Client: My target is an HMA domain-containing protein from Cytophagales, possibly a single domain of it, and my binder is a nanobody.

The target sequence: MHIGTHALDILVFKTSVHSPSDVVRLEDLLETDDRILRWNVDLEDVDKVLRIVSNTLTAPDVIRLLGAKGFTCEELPD

The starting nanobody: DVQLVESGGGLVQPGGSLRLSCAASESIADFYLMAWYRQGPGEQRELVAVILLNGLTDYADSVKGRFTISRDNAKNMVYLLMSNLRPEDTAVYYCNRGWRKPWGQGTQVTVSS

Predicted starting complex, target first:
């Protein structure tokens, strides 16, 4: 079965992820969701920028996902 | 799948030191984090120390100043240097790249006189 090609989206967020211990909790959350193809978080950025690669998730989906674990999450504009 | 094997545990007197080792079956160079966890008798598994790919570390309050996590990406090894050990550090210690199942067998650390 041929599945149509979707462009990979890079979703970018400001987050409340602050410490390496927060990253462990984040990893647990993100690695259990197979819609997330790749991710990273930049703790050196003042905004604690989370980048997510997906072809199916939307920014509201990610905001809801992080919010359920107590993280604040706000989409960053282009 | 990456296999992680813990070693270096043993029986040690209070105030003593041990170095735990975690050997990975594959390269860890791209693993965003590696961590050590421990589980004492009748207790839940808890995060002890974490090291990120960029070198940042964090520790449980109960071990700050006594434990040091490090990683050697070239050897695919993660270490936990434990100093000034106390009886309450007695636990099975596990390494992992997060809270991923399955867990390894762990390595027993027993701090007793």
């Amino acid at each position: 079965m041929h599945i149509g090609t979707h462009a990979l989206d890079i979703l970018v967020f400001k987050t409340s992820v602050h410490s390496p211990s927060d990253v462990v909790r984040l990893e647990d959350l993100l690695e259990t969701d197979d819609r997330i193809l790749r991710w990273n978080v930049d703790l050196e950025d003042v905004d604690k920028v989370l980048r997510i690669v997906s072809n199916t998730l939307t920014a509201p989906d990610v905001i809801r996902l992080l919010g359920a674990k107590g993280f604040t999450c706000e989409e960053l504009p282009d | 799948d990456v296999q992680l094997v813990e070693s270096g545990g043993g029986l040690v007197q209070p105030g003593g030191s041990l170095r735990l080792s975690c050997a990975a079956s594959e390269s860890i160079a791209d693993f965003y984090l590696m961590a050590w966890y421990r589980q004492g008798p009748g207790e839940q598994r808890e995060l002890v120390a974490v090291i990120l790919l960029n070198g940042l570390t964090d520790y449980a309050d109960s071990v700050k100043g006594r434990f040091t996590i490090s990683r050697d990406n070239a050897k695919n090894m993660v270490y936990l240097l434990m100093s000034n050990l106390r009886p309450e550090d007695t636990a099975v210690y596990y390494c992992n790249r997060g809270w991923r199942k399955p867990w390894g067998q762990g390595t027993q650390v027993t701090v007793s006189s």

What is the site like?

Consultant: It is largely helical. Target P20, V23 and V24 form a hydrophobic patch beside the acidic E27, D28 and E31, while W39 and V41 lie on a strand and L43 and E44 in a loop. Numbering is sequential along each chain, with no antibody scheme. All structures and binding effects here are computed estimates, untested by experiment.

Client: Call the best design so far the template. Does the first variant, with binder changes W99→P and R100→S, favour or disfavour binding?

Consultant: It is predicted to favour binding, and becomes the template. In CDR3, W99 rests against target D28, whereas proline touches both V24 and D28. Serine trades the salt bridges of R100 with target E27 and E31 for a hydrogen bond to E27, and binder K101 takes over the pairing with E31. The loop may fit better with smaller residues, but neither change can be credited alone.

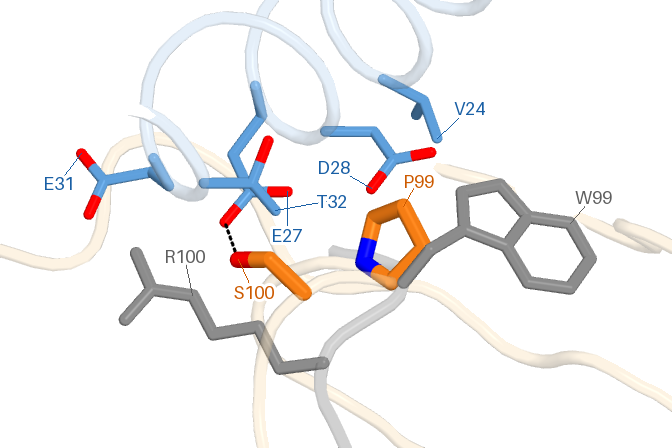
W99→P and R100→S near target V24, E27, D28 and E31, with old side chains gray, new ones orange and target residues blue. These views use one predicted model apiece and draw its polar contacts as dashes; the text counts only contacts that most of the models share.

Client: What is the effect of Y32→L, L53→N, T57→I and G98→Y?

Consultant: Positive, by prediction, so all four carry forward. In CDR1, leucine gives up the contacts of Y32 with target V41, including a backbone hydrogen bond, and lies against V23, E27 and W39. Y98 spreads over target E27, D28 and E31, where glycine offers almost nothing. Binder R97 now pairs with target E27, and S100 moves its hydrogen bonding to D28, though K101 loses its salt bridge. Positions 53 and 57 in CDR2 make little or no contact, so fuller coverage of the acidic helix is a plausible explanation.

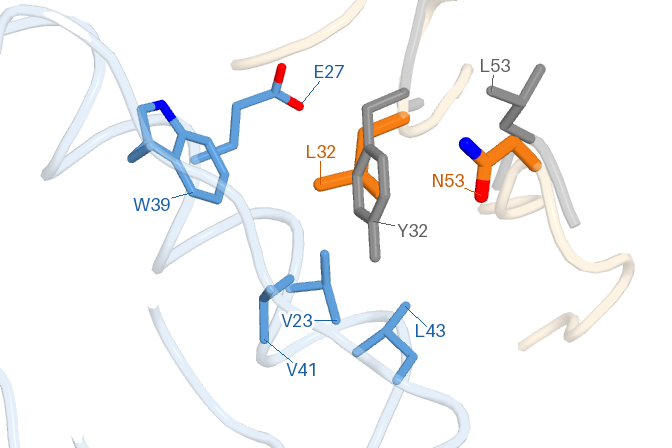
Y32→L and L53→N, with target V23, E27, W39 and V41.

Client: Your verdict on L32→F, V50→A, N54→S and Y98→E?

Consultant: Strongly detrimental in the model, which finds no reliable placement for the binder. In the template, V50 covers target P20 and V24, and N54 hydrogen-bonds to target E44. Alanine may leave a gap, and glutamate at 98 would face acidic residues, but these are inferences.

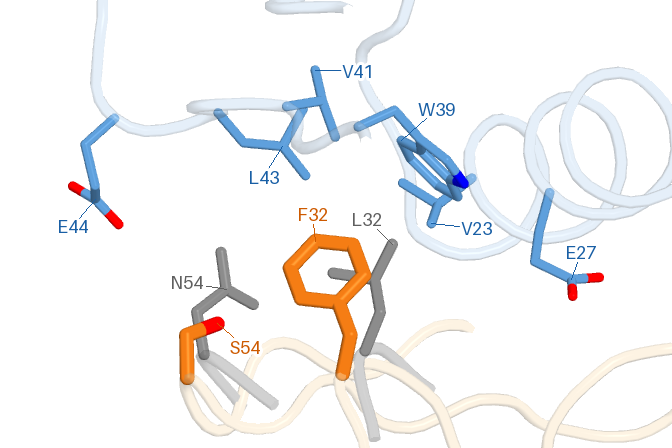
L32→F and N54→S, with target V23, E27, W39 and E44.

Client: Do L32→M and S100→R favour or disfavour binding?

Consultant: They are expected to disfavour it greatly, and the variant's position on the target is uncertain. Methionine keeps position 32 hydrophobic, but arginine replaces a small residue bonded to target D28 and may not fit there. This pair alone cannot separate the two effects.

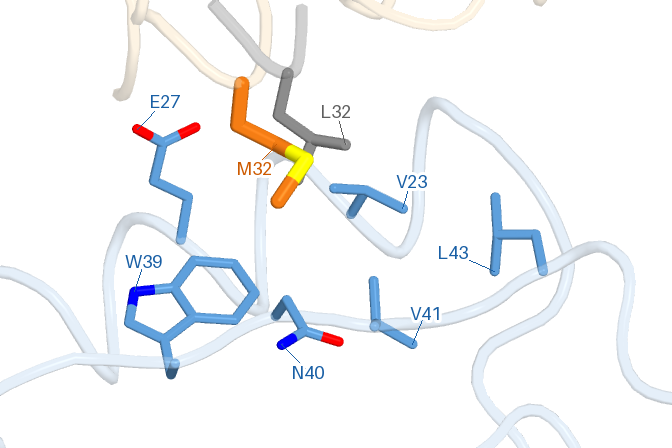
L32→M beside target V23, E27 and W39.

Client: What is the effect of V50→I, L52→F, Y98→S and S100→D?

Consultant: Sharply negative, as computed, with no dependable complex to inspect. Binder V50 and L52 in CDR2 cover the target's hydrophobic patch, which larger residues might crowd. Serine removes the broad ring at 98, and aspartate at 100 could repel target D28.

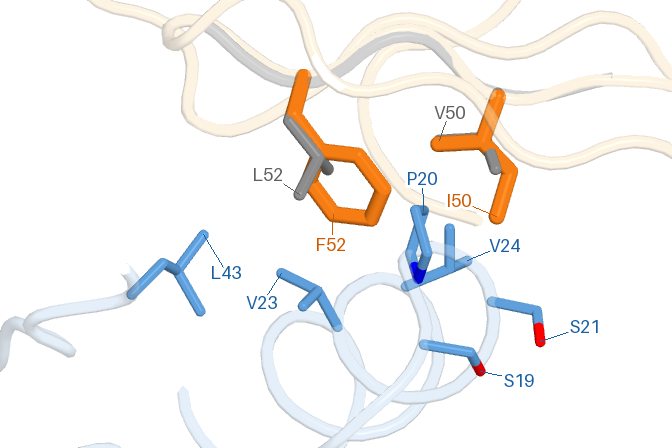
V50→I and L52→F laid onto the template's pose, near target P20, V23 and V24.

Client: And the verdict on R97→S alone?

Consultant: Detrimental, the prediction says. The CDR3 arginine forms a salt bridge with target E27, which serine only grazes. Binder S100 also loses its hydrogen bonds to target D28, and new packing by binder L47 and L52 does not compensate. R97 probably both matches the local charge and helps position the loop.

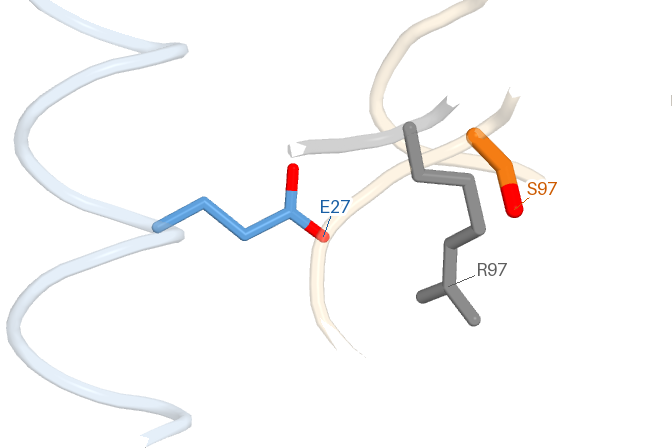
R97→S next to target E27.

Client: Is binding favoured or disfavoured by L52→F with Y98→L?

Consultant: Heavily disfavoured in the prediction, and no convincing arrangement emerges. The template's L52 sits on target P20 and V23, and its Y98 on the acidic stretch. Phenylalanine may be too bulky, or leucine a poor substitute for the tyrosine ring, or both.

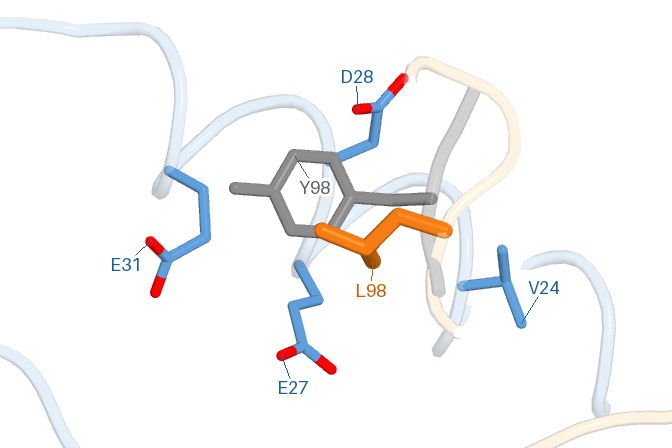
Y98→L with target V24, E27, D28 and E31.

Client: A verdict on L33→I, R97→Y, Y98→N and P99→R?

Consultant: Negative, as modelled. I33 in CDR1 keeps the leucine's contacts, and R99 gains a salt bridge to target D28. However, Y97 loses the bridge to target E27, N98 no longer covers D28, and the hydrogen bonds from binder S100 disappear. A positive charge further along the loop apparently cannot offset those losses.

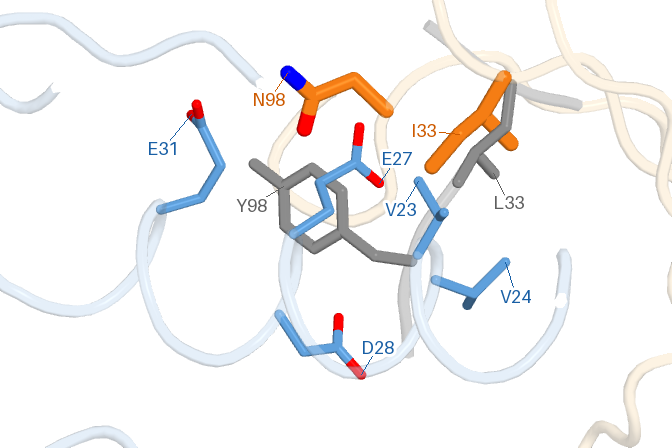
L33→I and Y98→N, with target V23, V24, E27, D28 and E31.

Client: How do you judge L52→W with R97→W?

Consultant: Highly detrimental by prediction, with the binder's placement left unresolved. Tryptophan at 97 cannot form the salt bridge to target E27, and at 52 it may be too large for the leucine's place against target P20 and V23.

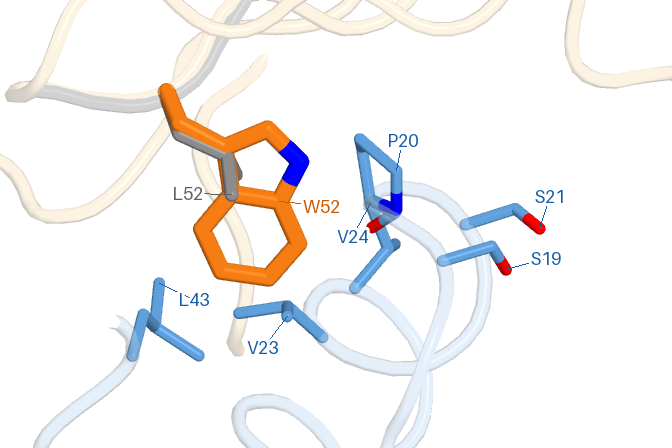
L52→W laid onto the template's pose, near target P20, V23 and L43.

Client: Do L32→T and N54→S favour or disfavour binding?

Consultant: They do neither appreciably in the model, so the template stays. Threonine keeps contact with target E27 but loses V23 and W39, and serine drops the hydrogen bond to E44. Meanwhile binder L56 settles against target L43. Either the lost contacts matter little or the new one makes up for them.

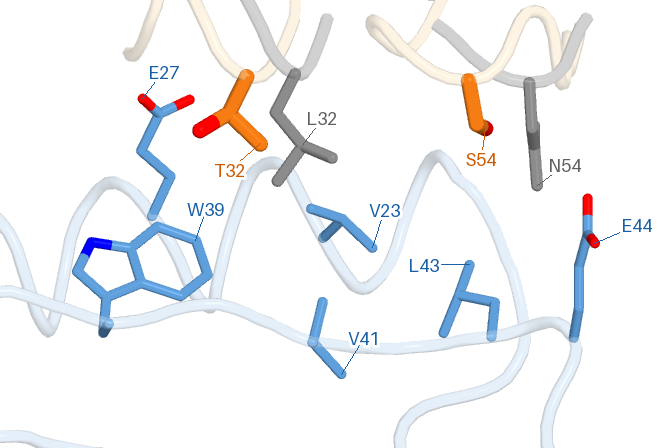
L32→T and N54→S, with target V23, E27, W39 and E44.

Client: What is the effect of S100→R by itself?

Consultant: Very negative, as predicted, leaving no trustworthy bound structure. Serine hydrogen-bonds to target D28 through both backbone and side chain, a close geometry that arginine may disrupt despite its complementary charge. This change could suffice to explain the earlier result with L32→M. Yet R100 forms salt bridges in the starting nanobody, so its suitability seems to depend on the surrounding loop.

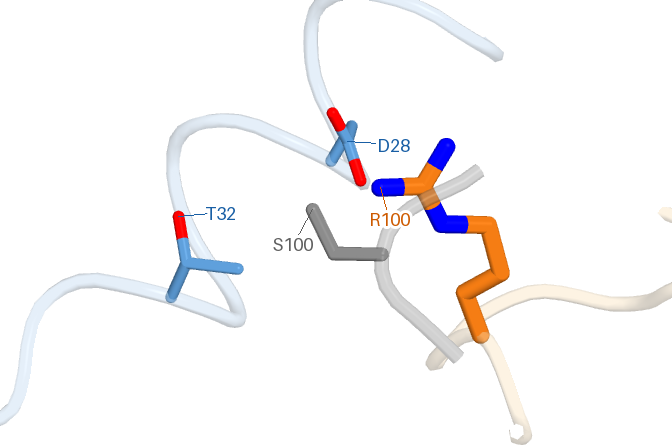
S100→R laid onto the template's pose, near target D28 and T32.

Client: Verdict on K101→Y?

Consultant: Beneficial, as computed, and this variant becomes the template. Neither the lysine nor the tyrosine at this CDR3 position keeps a consistent contact with the target, so the contacts do not explain the gain.

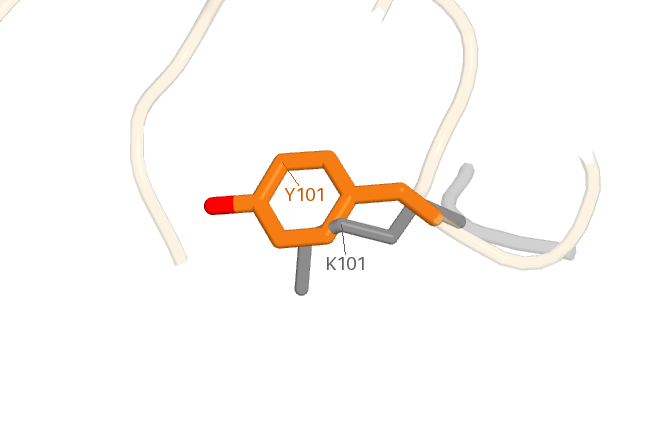
K101→Y, with no target residue near enough to be drawn.

Client: Would I57→T, Y98→G, S100→N and Y101→R favour or disfavour binding?

Consultant: They are predicted to disfavour it strongly. R101 gains salt bridges to target E27 and E31, N100 still hydrogen-bonds to D28, and position 57 stays marginal. But glycine strips away the packing of Y98, and binder N54 loses its bond to target E44. Added charge pairs seem unable to replace that coverage of the helix.

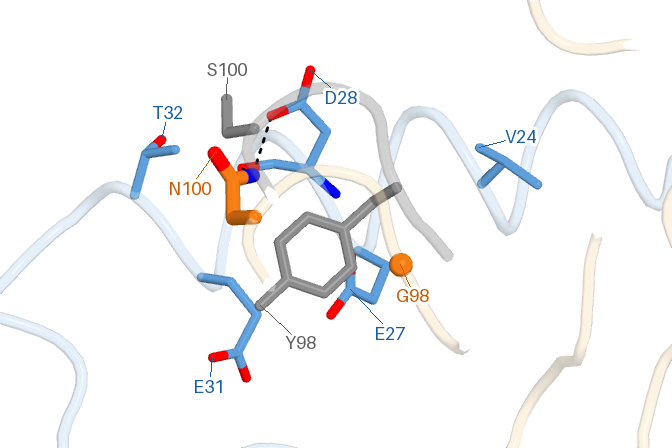
Y98→G and S100→N, with target E27, D28, E31 and T32.

Client: How about L32→Y, N54→Y, Y98→M and P99→L?

Consultant: Negative, according to the model. Both new tyrosines hydrogen-bond to the backbone of target V41, M98 touches the same residues as Y98, and L99 reaches target V24 and R25 as well as D28. The bond to target E44 goes, but an earlier variant loses it without clear cost. The contacts do not readily explain this result.

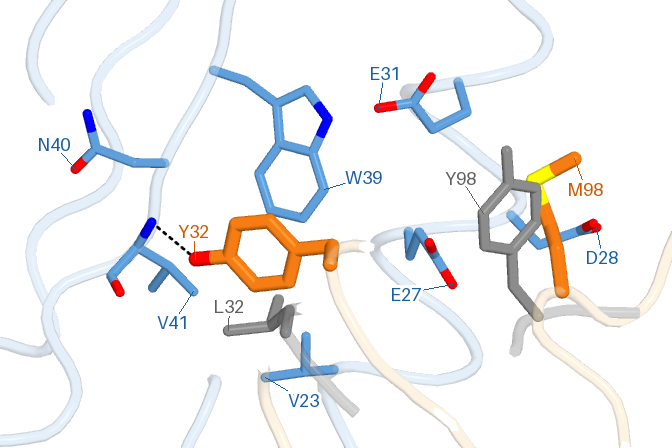
L32→Y and Y98→M, with target E27, D28, E31, W39 and V41.

Client: Your verdict on L52→V, Y98→N, P99→Y and S100→Y?

Consultant: Severely detrimental, by prediction. Valine retains the contacts with target P20 and V23. N98 hydrogen-bonds to target E27 but leaves D28 and E31, and Y100 leans on D28 and T32 without the serine's hydrogen bonds. Although the backbone of Y99 bonds to target D28, the rebuilt CDR3 probably matches the helix less well.

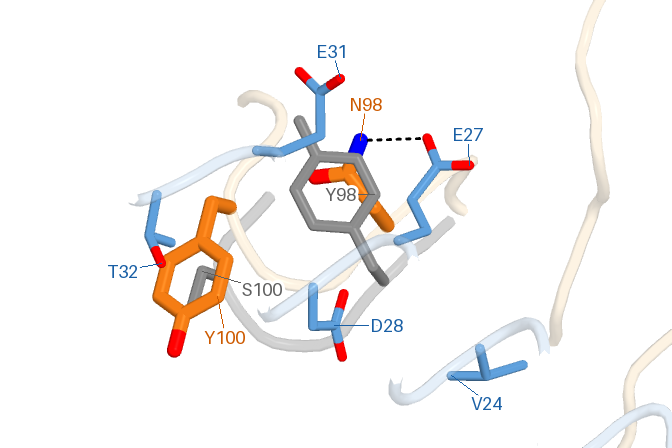
Y98→N and S100→Y, with target E27, D28, E31 and T32.

Client: Do L32→D, L33→Y, L52→F and P99→I favour or disfavour binding?

Consultant: They are expected to disfavour it greatly, and no credible docking results. The template's three leucines all touch target V23, and its P99 touches D28. A charge and two bulky rings around that hydrophobic spot could spoil the fit, though no single change is isolated.

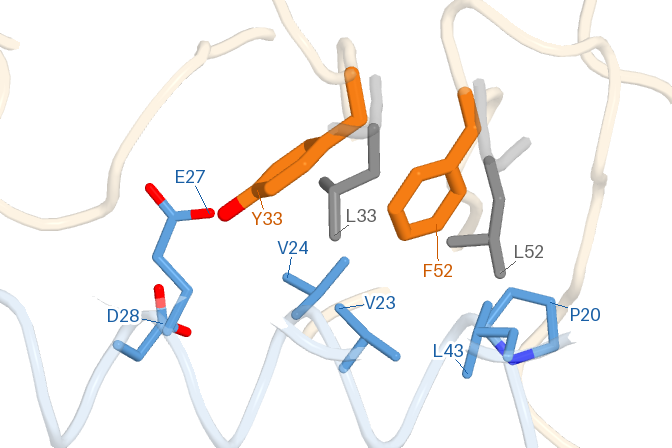
L33→Y and L52→F, with target P20, V23, V24 and E27.

Client: Which design is best overall?

Consultant: The one carrying Y32→L, L53→N, T57→I, G98→Y, W99→P, R100→S and K101→Y. It is predicted to be far better than the start, with a confidently modelled interface.

Its sequence: DVQLVESGGGLVQPGGSLRLSCAASESIADFLLMAWYRQGPGEQRELVAVILNNGLIDYADSVKGRFTISRDNAKNMVYLLMSNLRPEDTAVYYCNRYPSYPWGQGTQVTVSS

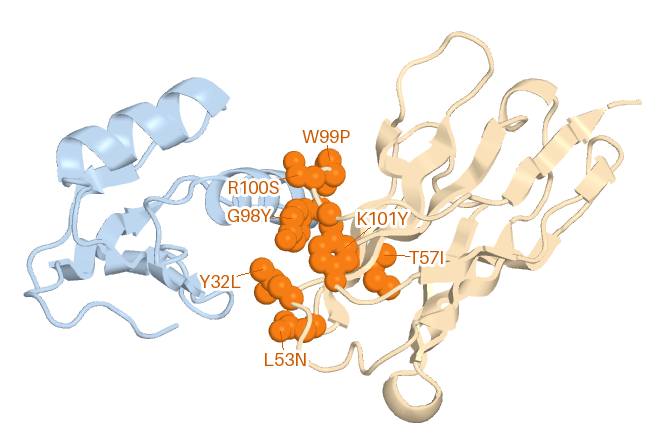
The whole final complex, with the target pale blue, the binder pale orange and side chains that differ from the start as orange spheres.

Client: So what does this target want from a binder?

Consultant: The predictions favour a CDR3 fitted closely to the acidic helix: arginine at 97 pairing with target E27, tyrosine at 98 lying across E27, D28 and E31, and proline at 99 and a small, hydrogen-bonding serine at 100 meeting D28. Single changes support binder R97 and S100, and also Y101, for unclear reasons. Every variant replacing Y98 fares worse, though always with other changes present.

For target P20, V23 and V24, they favour moderate aliphatic side chains, as in binder L33, V50 and L52. Binder positions 32 and 54 look more forgiving, accepting threonine and serine together.

They argue against losing the charge at 97 or putting arginine at 100 in this loop. Less certainly, because those changes come in groups, they argue against aromatic rings at 52 and acidic residues facing the target's acidic stretch.